Interviewer: What is the target, and where is its site?

Designer: It is a DUF370 domain-containing protein from Bacillaceae. The site is a largely hydrophobic strand flanked by helices and loops.

Interviewer: The target's sequence is: MYVHVGDDVMIRSSEIIAILDKQTILDSEGMQEMLQRRKSESVNISNGIFKSLVITPTRMYLSPIAIATLKKKALNGVPING

The starting design, a 76-residue minibinder, is: MSKLIGIHFELLDDGKTPLNLEVFVKSEKQAKEVRKGIKKLAKKAKKKKKYLLPDILEWLKKFKAKQEMINAFISQ

Predicted complex (target, then binder):
Amino acid sequence: MYVHVGDDVMIRSSEIIAILDKQTILDSEGMQEMLQRRKSESVNISNGIFKSLVITPTRMYLSPIAIATLKKKALNGVPING
Amino acid sequence: MSKLIGIHFELLDDGKTPLNLEVFVKSEKQAKEVRKGIKKLAKKAKKKKKYLLPDILEWLKKFKAKQEMINAFISQ
């Protein structure tokens, strides 16, 4: 199962550790300092304006897609028709 | 059939700044471990007046890496 996180980037849903909205990141000075310190682990795919941060074991993705949409996509991999 | 469990956390960074966090795990056992770990981190951050979110993300990164290591051993 893959989740589109912006541009042409697809992430395996099982590798997603956490998703944060932009407001949480902007409100947390500690998080902003961590993003600057670990900028080499981040991938900005938002074309300048991001709405969420997607955390995986190896990368952090600055995504233009809202957290509610990404959450829905990450959880909706279960077939209803069996 | 692999399924994810979503955990929503509403926490306070530094004791006053709202944090909303969506965490995804592969089992209820992992969900229990994550809830316990984040609860401990929240207590520690509140006591020391430290930012909670960076510590949570580092803890989660290590937790996921540990789970991947276990899976690799089983697959050998």
């Amino acid at each position: 199962m893959y989740v589109h996180v912006g541009d042409d980037v697809m992430i395996r849903s099982s590798e997603i550790i956490a998703i944060l909205d932009k407001q949480t990141i902007l409100d947390s000075e500690g998080m902003q300092e961590m993003l600057q310190r670990r900028k080499s682990e981040s991938v900005n795919i938002s074309n300048g304006i991001f709405k969420s941060l997607v955390i995986t074991p190896t990368r952090m993705y600055l995504s233009p897609i809202a957290i509610a949409t990404l959450k829905k996509k990450a959880l909706n991999g279960v077939p209803i028709n069996g | 059939m692999s399924k994810l469990i979503g955990i929503h956390f509403e926490l306070l960074d530094d004791g006053k700044t709202p944090l909303n966090l969506e965490v995804f795990v592969k089992s209820e056992k992992q969900a229990k471990e994550v809830r316990k770990g984040i609860k401990k981190l929240a207590k520690k951050a509140k006591k020391k007046k430290k930012y909670l979110l960076p510590d949570i993300l580092e803890w989660l990164k290590k937790f996921k890496a540990k789970q991947e290591m276990i899976n690799a051993f089983i697959s050998q």

Designer: All structures and binding outcomes here are predictions, with no measurements behind them. Each mutant is compared with the template, the best binder so far.

Interviewer: Binder loop residue L4 rests against target S13. Would you expect L4V to help?

Designer: No, predicted binding seems unaffected. Valine touches target S13 and S14, while contacts with target G30 and P57 drop away.

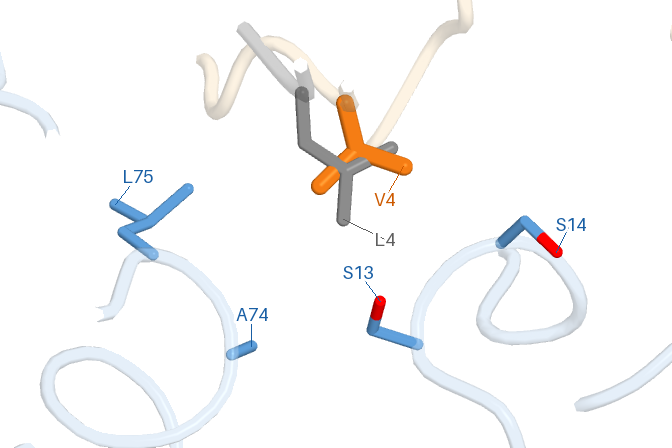
L4V near target S13 and S14, with the old side chain gray, the new one orange and target residues blue. These views use one predicted model apiece and draw its polar contacts as dashes; the text counts only contacts that most of the models share.

Interviewer: What does L4Q, replacing that same leucine, do to affinity?

Designer: It leaves predicted affinity alone. Glutamine hydrogen-bonds to the backbone of target S13, perhaps an even trade for leucine's packing.

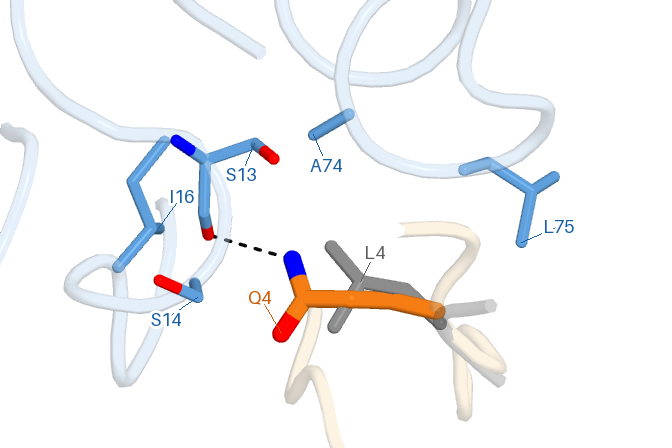
L4Q near target S13, S14 and I16.

Interviewer: N20, in the binder's second strand, makes a backbone hydrogen bond to target T24. Does N20R hurt?

Designer: No, computed binding is essentially unchanged. Arginine keeps that bond and adds a salt bridge to target D21, possibly worth little in competition with water.

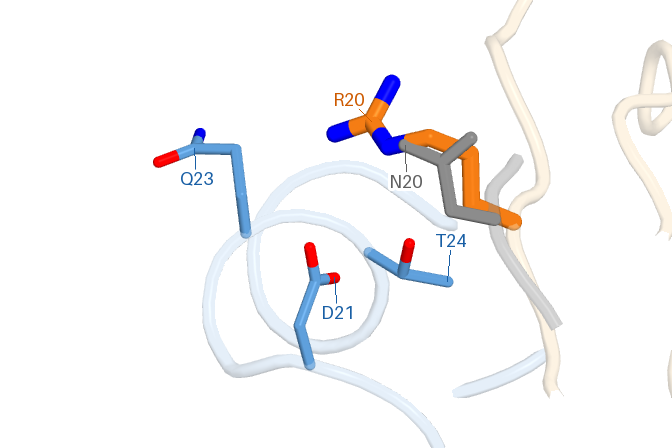
N20R near target D21, Q23 and T24.

Interviewer: E58, in the binder's second helix, has no lasting target contact. Does E58Q raise, lower or preserve binding?

Designer: It should preserve it. Glutamine makes no lasting contact either, so the charge seems dispensable.

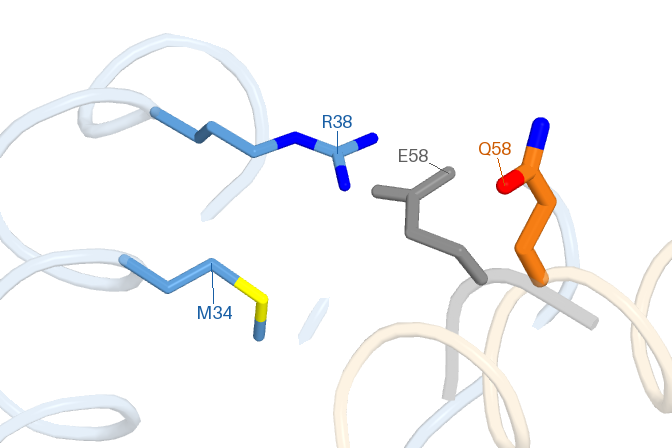
E58Q near target M34 and R38.

Interviewer: L4T replaces the leucine against target S13. Stronger or weaker?

Designer: Neither; the predictions are about equal. Threonine only grazes target S13 and L75, and binder F24 loses contact with target K71. Position 4 appears tolerant in this pose.

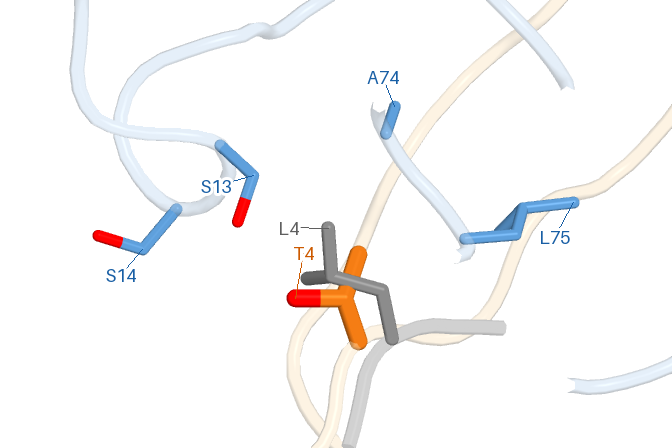
L4T near target S13 and L75.

Interviewer: Binder loop residue I70 has no consistent partner on the target. Would you expect I70P to help?

Designer: No, modelled engagement seems unaffected. Proline finds no partner either, and the loop apparently accepts its rigidity.

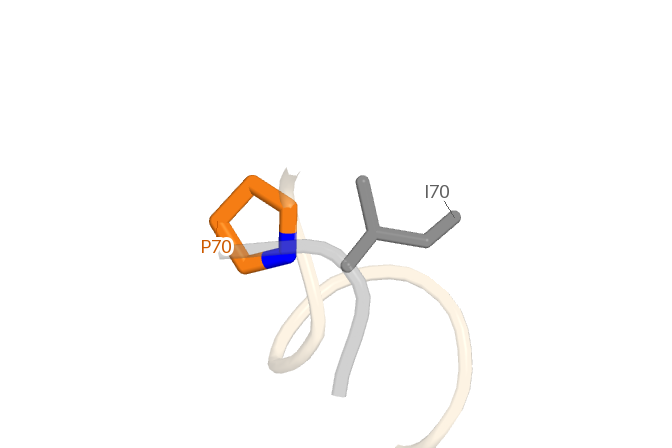
I70P, with no target residue close enough to draw.

Interviewer: L60, in the binder's second helix, lies against target I17. What does L60Y do to affinity?

Designer: It reduces predicted affinity. No reliable pose emerges, so the new contacts are unknown; tyrosine may be too bulky there. The starting design remains the template.

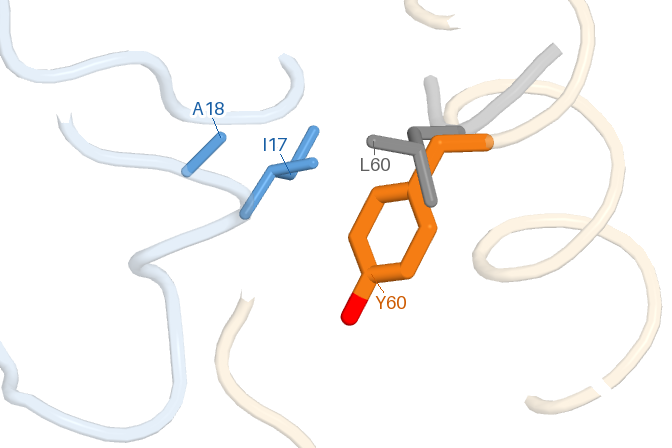
L60Y near target I17 and A18.

Interviewer: Binder loop residue T17 leans on target D27. Does T17P hurt?

Designer: No, it is predicted to help greatly, and this mutant becomes the template. Proline only brushes D27, but the pose shifts. Binder K3 now meets target P79 and N81, and binder L4 moves from target S13 to V78. Binder D13 and L19 let go of target S28 and T24, respectively. Proline restricts the backbone, so I infer that it shapes the loop in favor of a different docking arrangement.

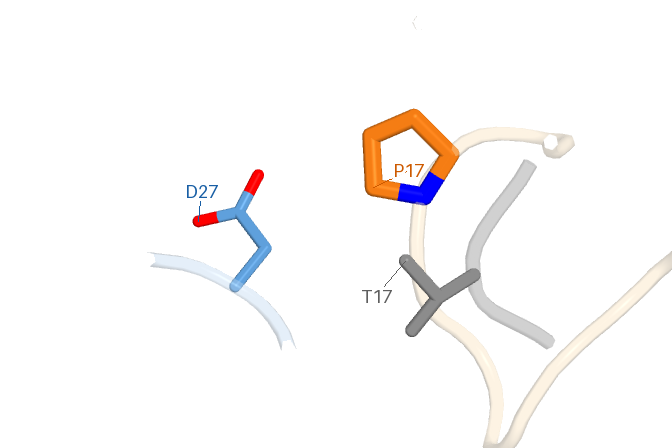
T17P near target D27, with the old binder laid onto the new pose.

Interviewer: In this template, second-strand L21 has no stable target contact. Does L21M raise, lower or preserve binding?

Designer: It lowers predicted binding sharply. Methionine settles against target A18 and L20, and the pose shifts. The second strand regains its starting bonds to target I19 and T24, while binder K3 and L4 release target V78, P79 and N81. The flexible side chain may encourage a poorer arrangement.

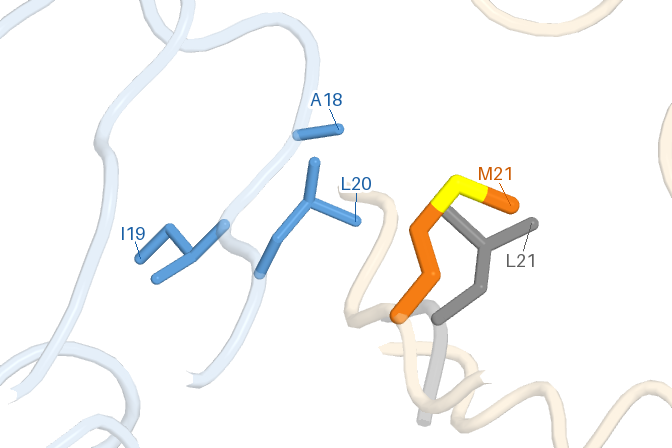
L21M near target A18, I19 and L20, with the old binder laid onto the new pose.

Interviewer: Binder E22, next along, forms a salt bridge with target K71. Is E22V stronger or weaker?

Designer: Much weaker, by prediction. Valine touches target I67 and K71 and pairs its backbone with target I19, as the pose shifts and the same target loop contacts disappear. Valine cannot pair charges, which suggests the salt bridge helps hold the template's pose.

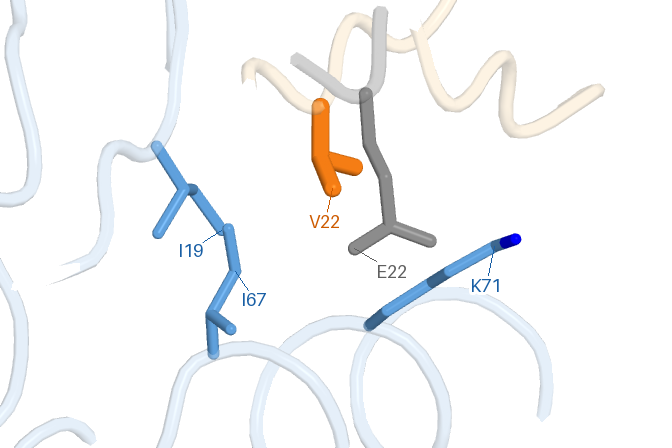
E22V near target I19, I67 and K71, with the old binder laid onto the new pose.

Interviewer: Binder E58 still lacks a regular target contact. Would you expect E58D to help?

Designer: No, computed engagement is about the same, so the template stays. Aspartate forms a salt bridge with target R38, and the pose shifts away from target V78, P79 and N81 toward S13, T24 and D27. The bridge may compensate, but losing those loop contacts evidently need not be costly.

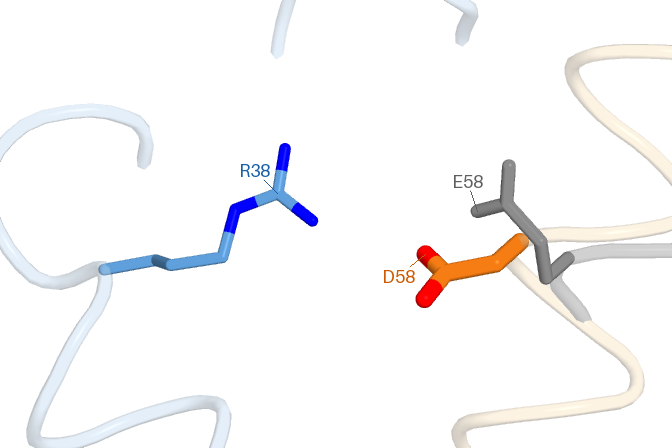
E58D near target R38.

Interviewer: N71, in the binder's third strand, hydrogen-bonds to the backbone of target S13 and I16. What does N71I do to affinity?

Designer: It raises predicted affinity, and the change joins T17P in the template. Isoleucine nestles against target I16, and binder K16 gains a hydrogen bond to the backbone of target D27. A branched, nonpolar side chain probably suits both the strand and its hydrophobic neighbor.

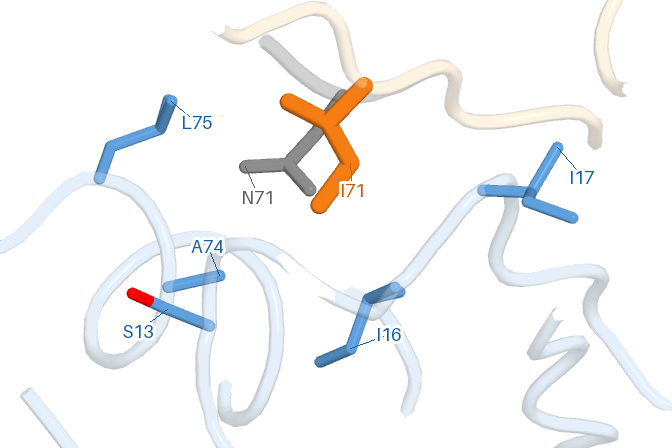
N71I near target S13, I16 and A74.

Interviewer: Does I71Y, replacing that isoleucine against target I16, hurt?

Designer: Yes, it hurts modelled binding. Tyrosine hydrogen-bonds to target S13 and touches target A74, and binder M1 reaches target V78. However, binder A72 loses its backbone pairing with target I17, and binder Q76 loses bonds to target D21 and D27. The large ring may pry the strands apart.

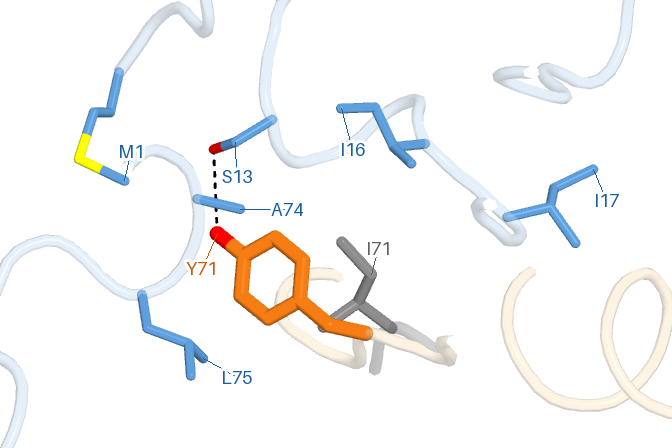
I71Y near target S13, I16 and A74.

Interviewer: Binder I74, also in the third strand, pairs its backbone with target I19 and D21 and sits against target L20. Does I74V raise, lower or preserve binding?

Designer: It is expected to preserve it. Valine keeps those contacts, though binder Q76 loses its backbone bond to target T24. The smaller branched side chain seems sufficient.

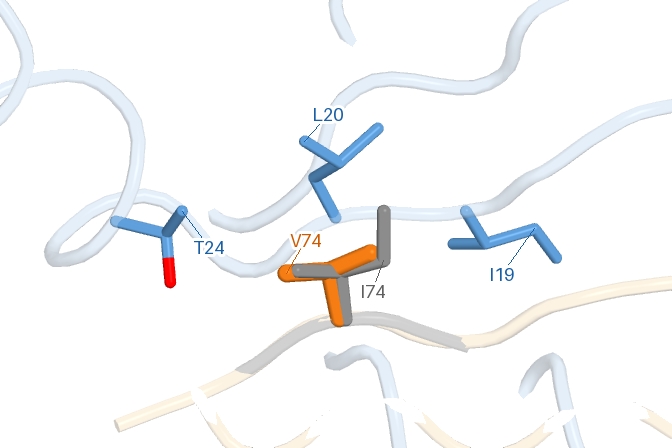
I74V near target I19, L20 and T24.

Interviewer: K64, in the binder's second helix, hydrogen-bonds to the backbone of target S14 and I16 and lies along target E15, I16 and I17. Is K64S stronger or weaker?

Designer: Neither; predicted binding is about equal. Serine scarcely reaches target I17, and binder Q76 loses its backbone bond to target D21. The contacts don't explain why this costs so little.

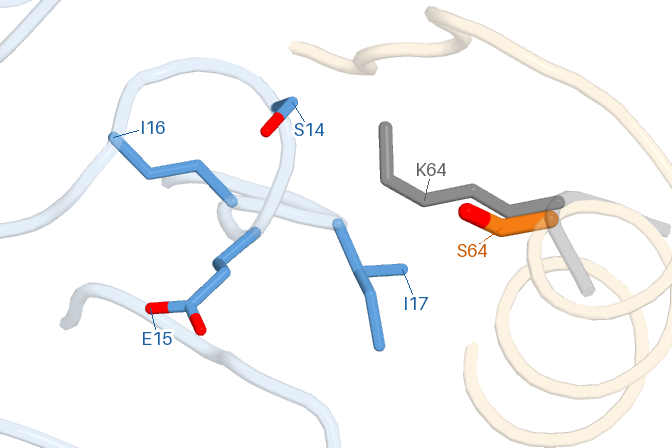
K64S near target S14, E15, I16 and I17.

Interviewer: The template still has I74, paired with the target strand and touching its L20. Would you expect I74R to help?

Designer: No, it is predicted to hinder engagement. Arginine touches and hydrogen-bonds to target T24, giving up the backbone pairing and the L20 contact. Binder K16, I71 and S75 also lose contacts. A long, charged side chain probably fits this hydrophobic spot poorly.

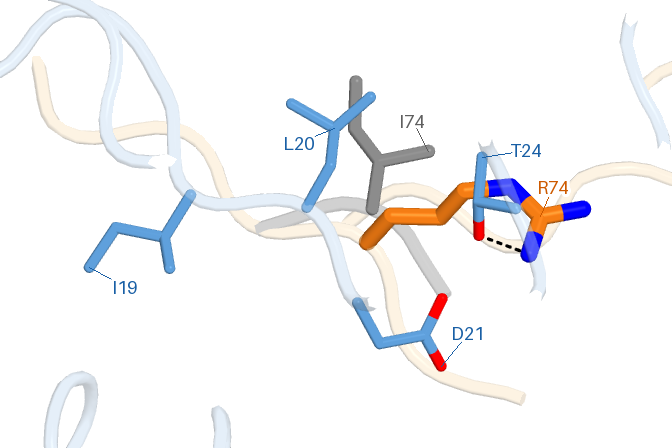
I74R near target I19, L20, D21 and T24.

Interviewer: The binder's last residue, Q76, hydrogen-bonds to target D21, T24 and D27 and touches target Q23. What does Q76T do to affinity?

Designer: It leaves computed affinity about where it is. Threonine holds only target T24. Binder D14 gains a bond to the backbone of target E29 as binder K16 loses its bond to target D27, so this polar edge seems adaptable.

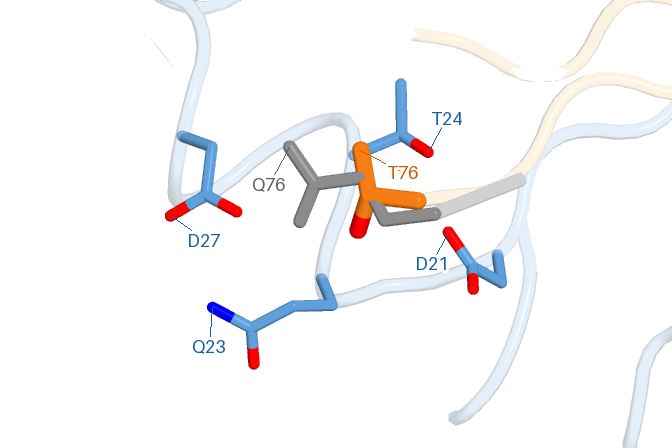
Q76T near target D21, Q23, T24 and D27.

Interviewer: Which design is best overall?

Designer: The template with T17P and N71I, predicted to bind far better than the start, with a confidently modelled interface. Its sequence is: MSKLIGIHFELLDDGKPPLNLEVFVKSEKQAKEVRKGIKKLAKKAKKKKKYLLPDILEWLKKFKAKQEMIIAFISQ

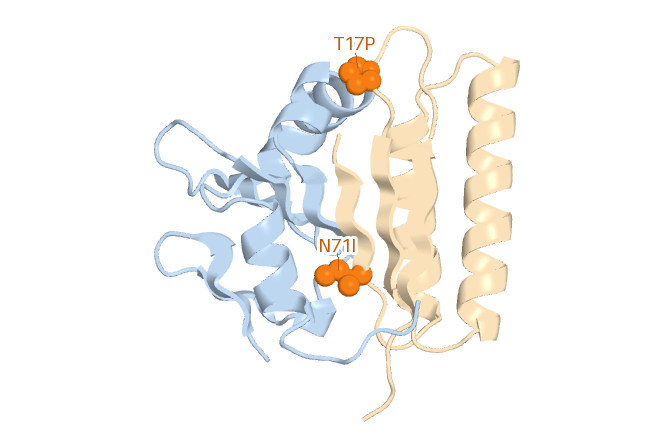
The final complex, with the target pale blue, the binder pale orange and side chains that differ from the start as orange spheres.

Interviewer: What does this target want from a binder?

Designer: The predictions favor a strand paired with its own, through backbone bonds from binder A72 and I74 to target I17, I19 and D21. They favor branched, nonpolar side chains along it: isoleucine at 71 against target I16, and isoleucine or valine at 74 against target L20. Alongside, binder F24 and F73 cover the helix around target K71, and binder L53 and L57 meet target M31, though no mutant tests these.

They also favor proline at binder position 17, leucine at 21 and 60, and glutamate at 22 opposite target K71. Binder positions 58, 64 and 76 look tolerant, as do 4 and 70 in the starting pose. The predictions disfavor tyrosine at 60 or 71, arginine at 74, and methionine at 21 or valine at 22, whose new local contacts come with a poorer overall fit.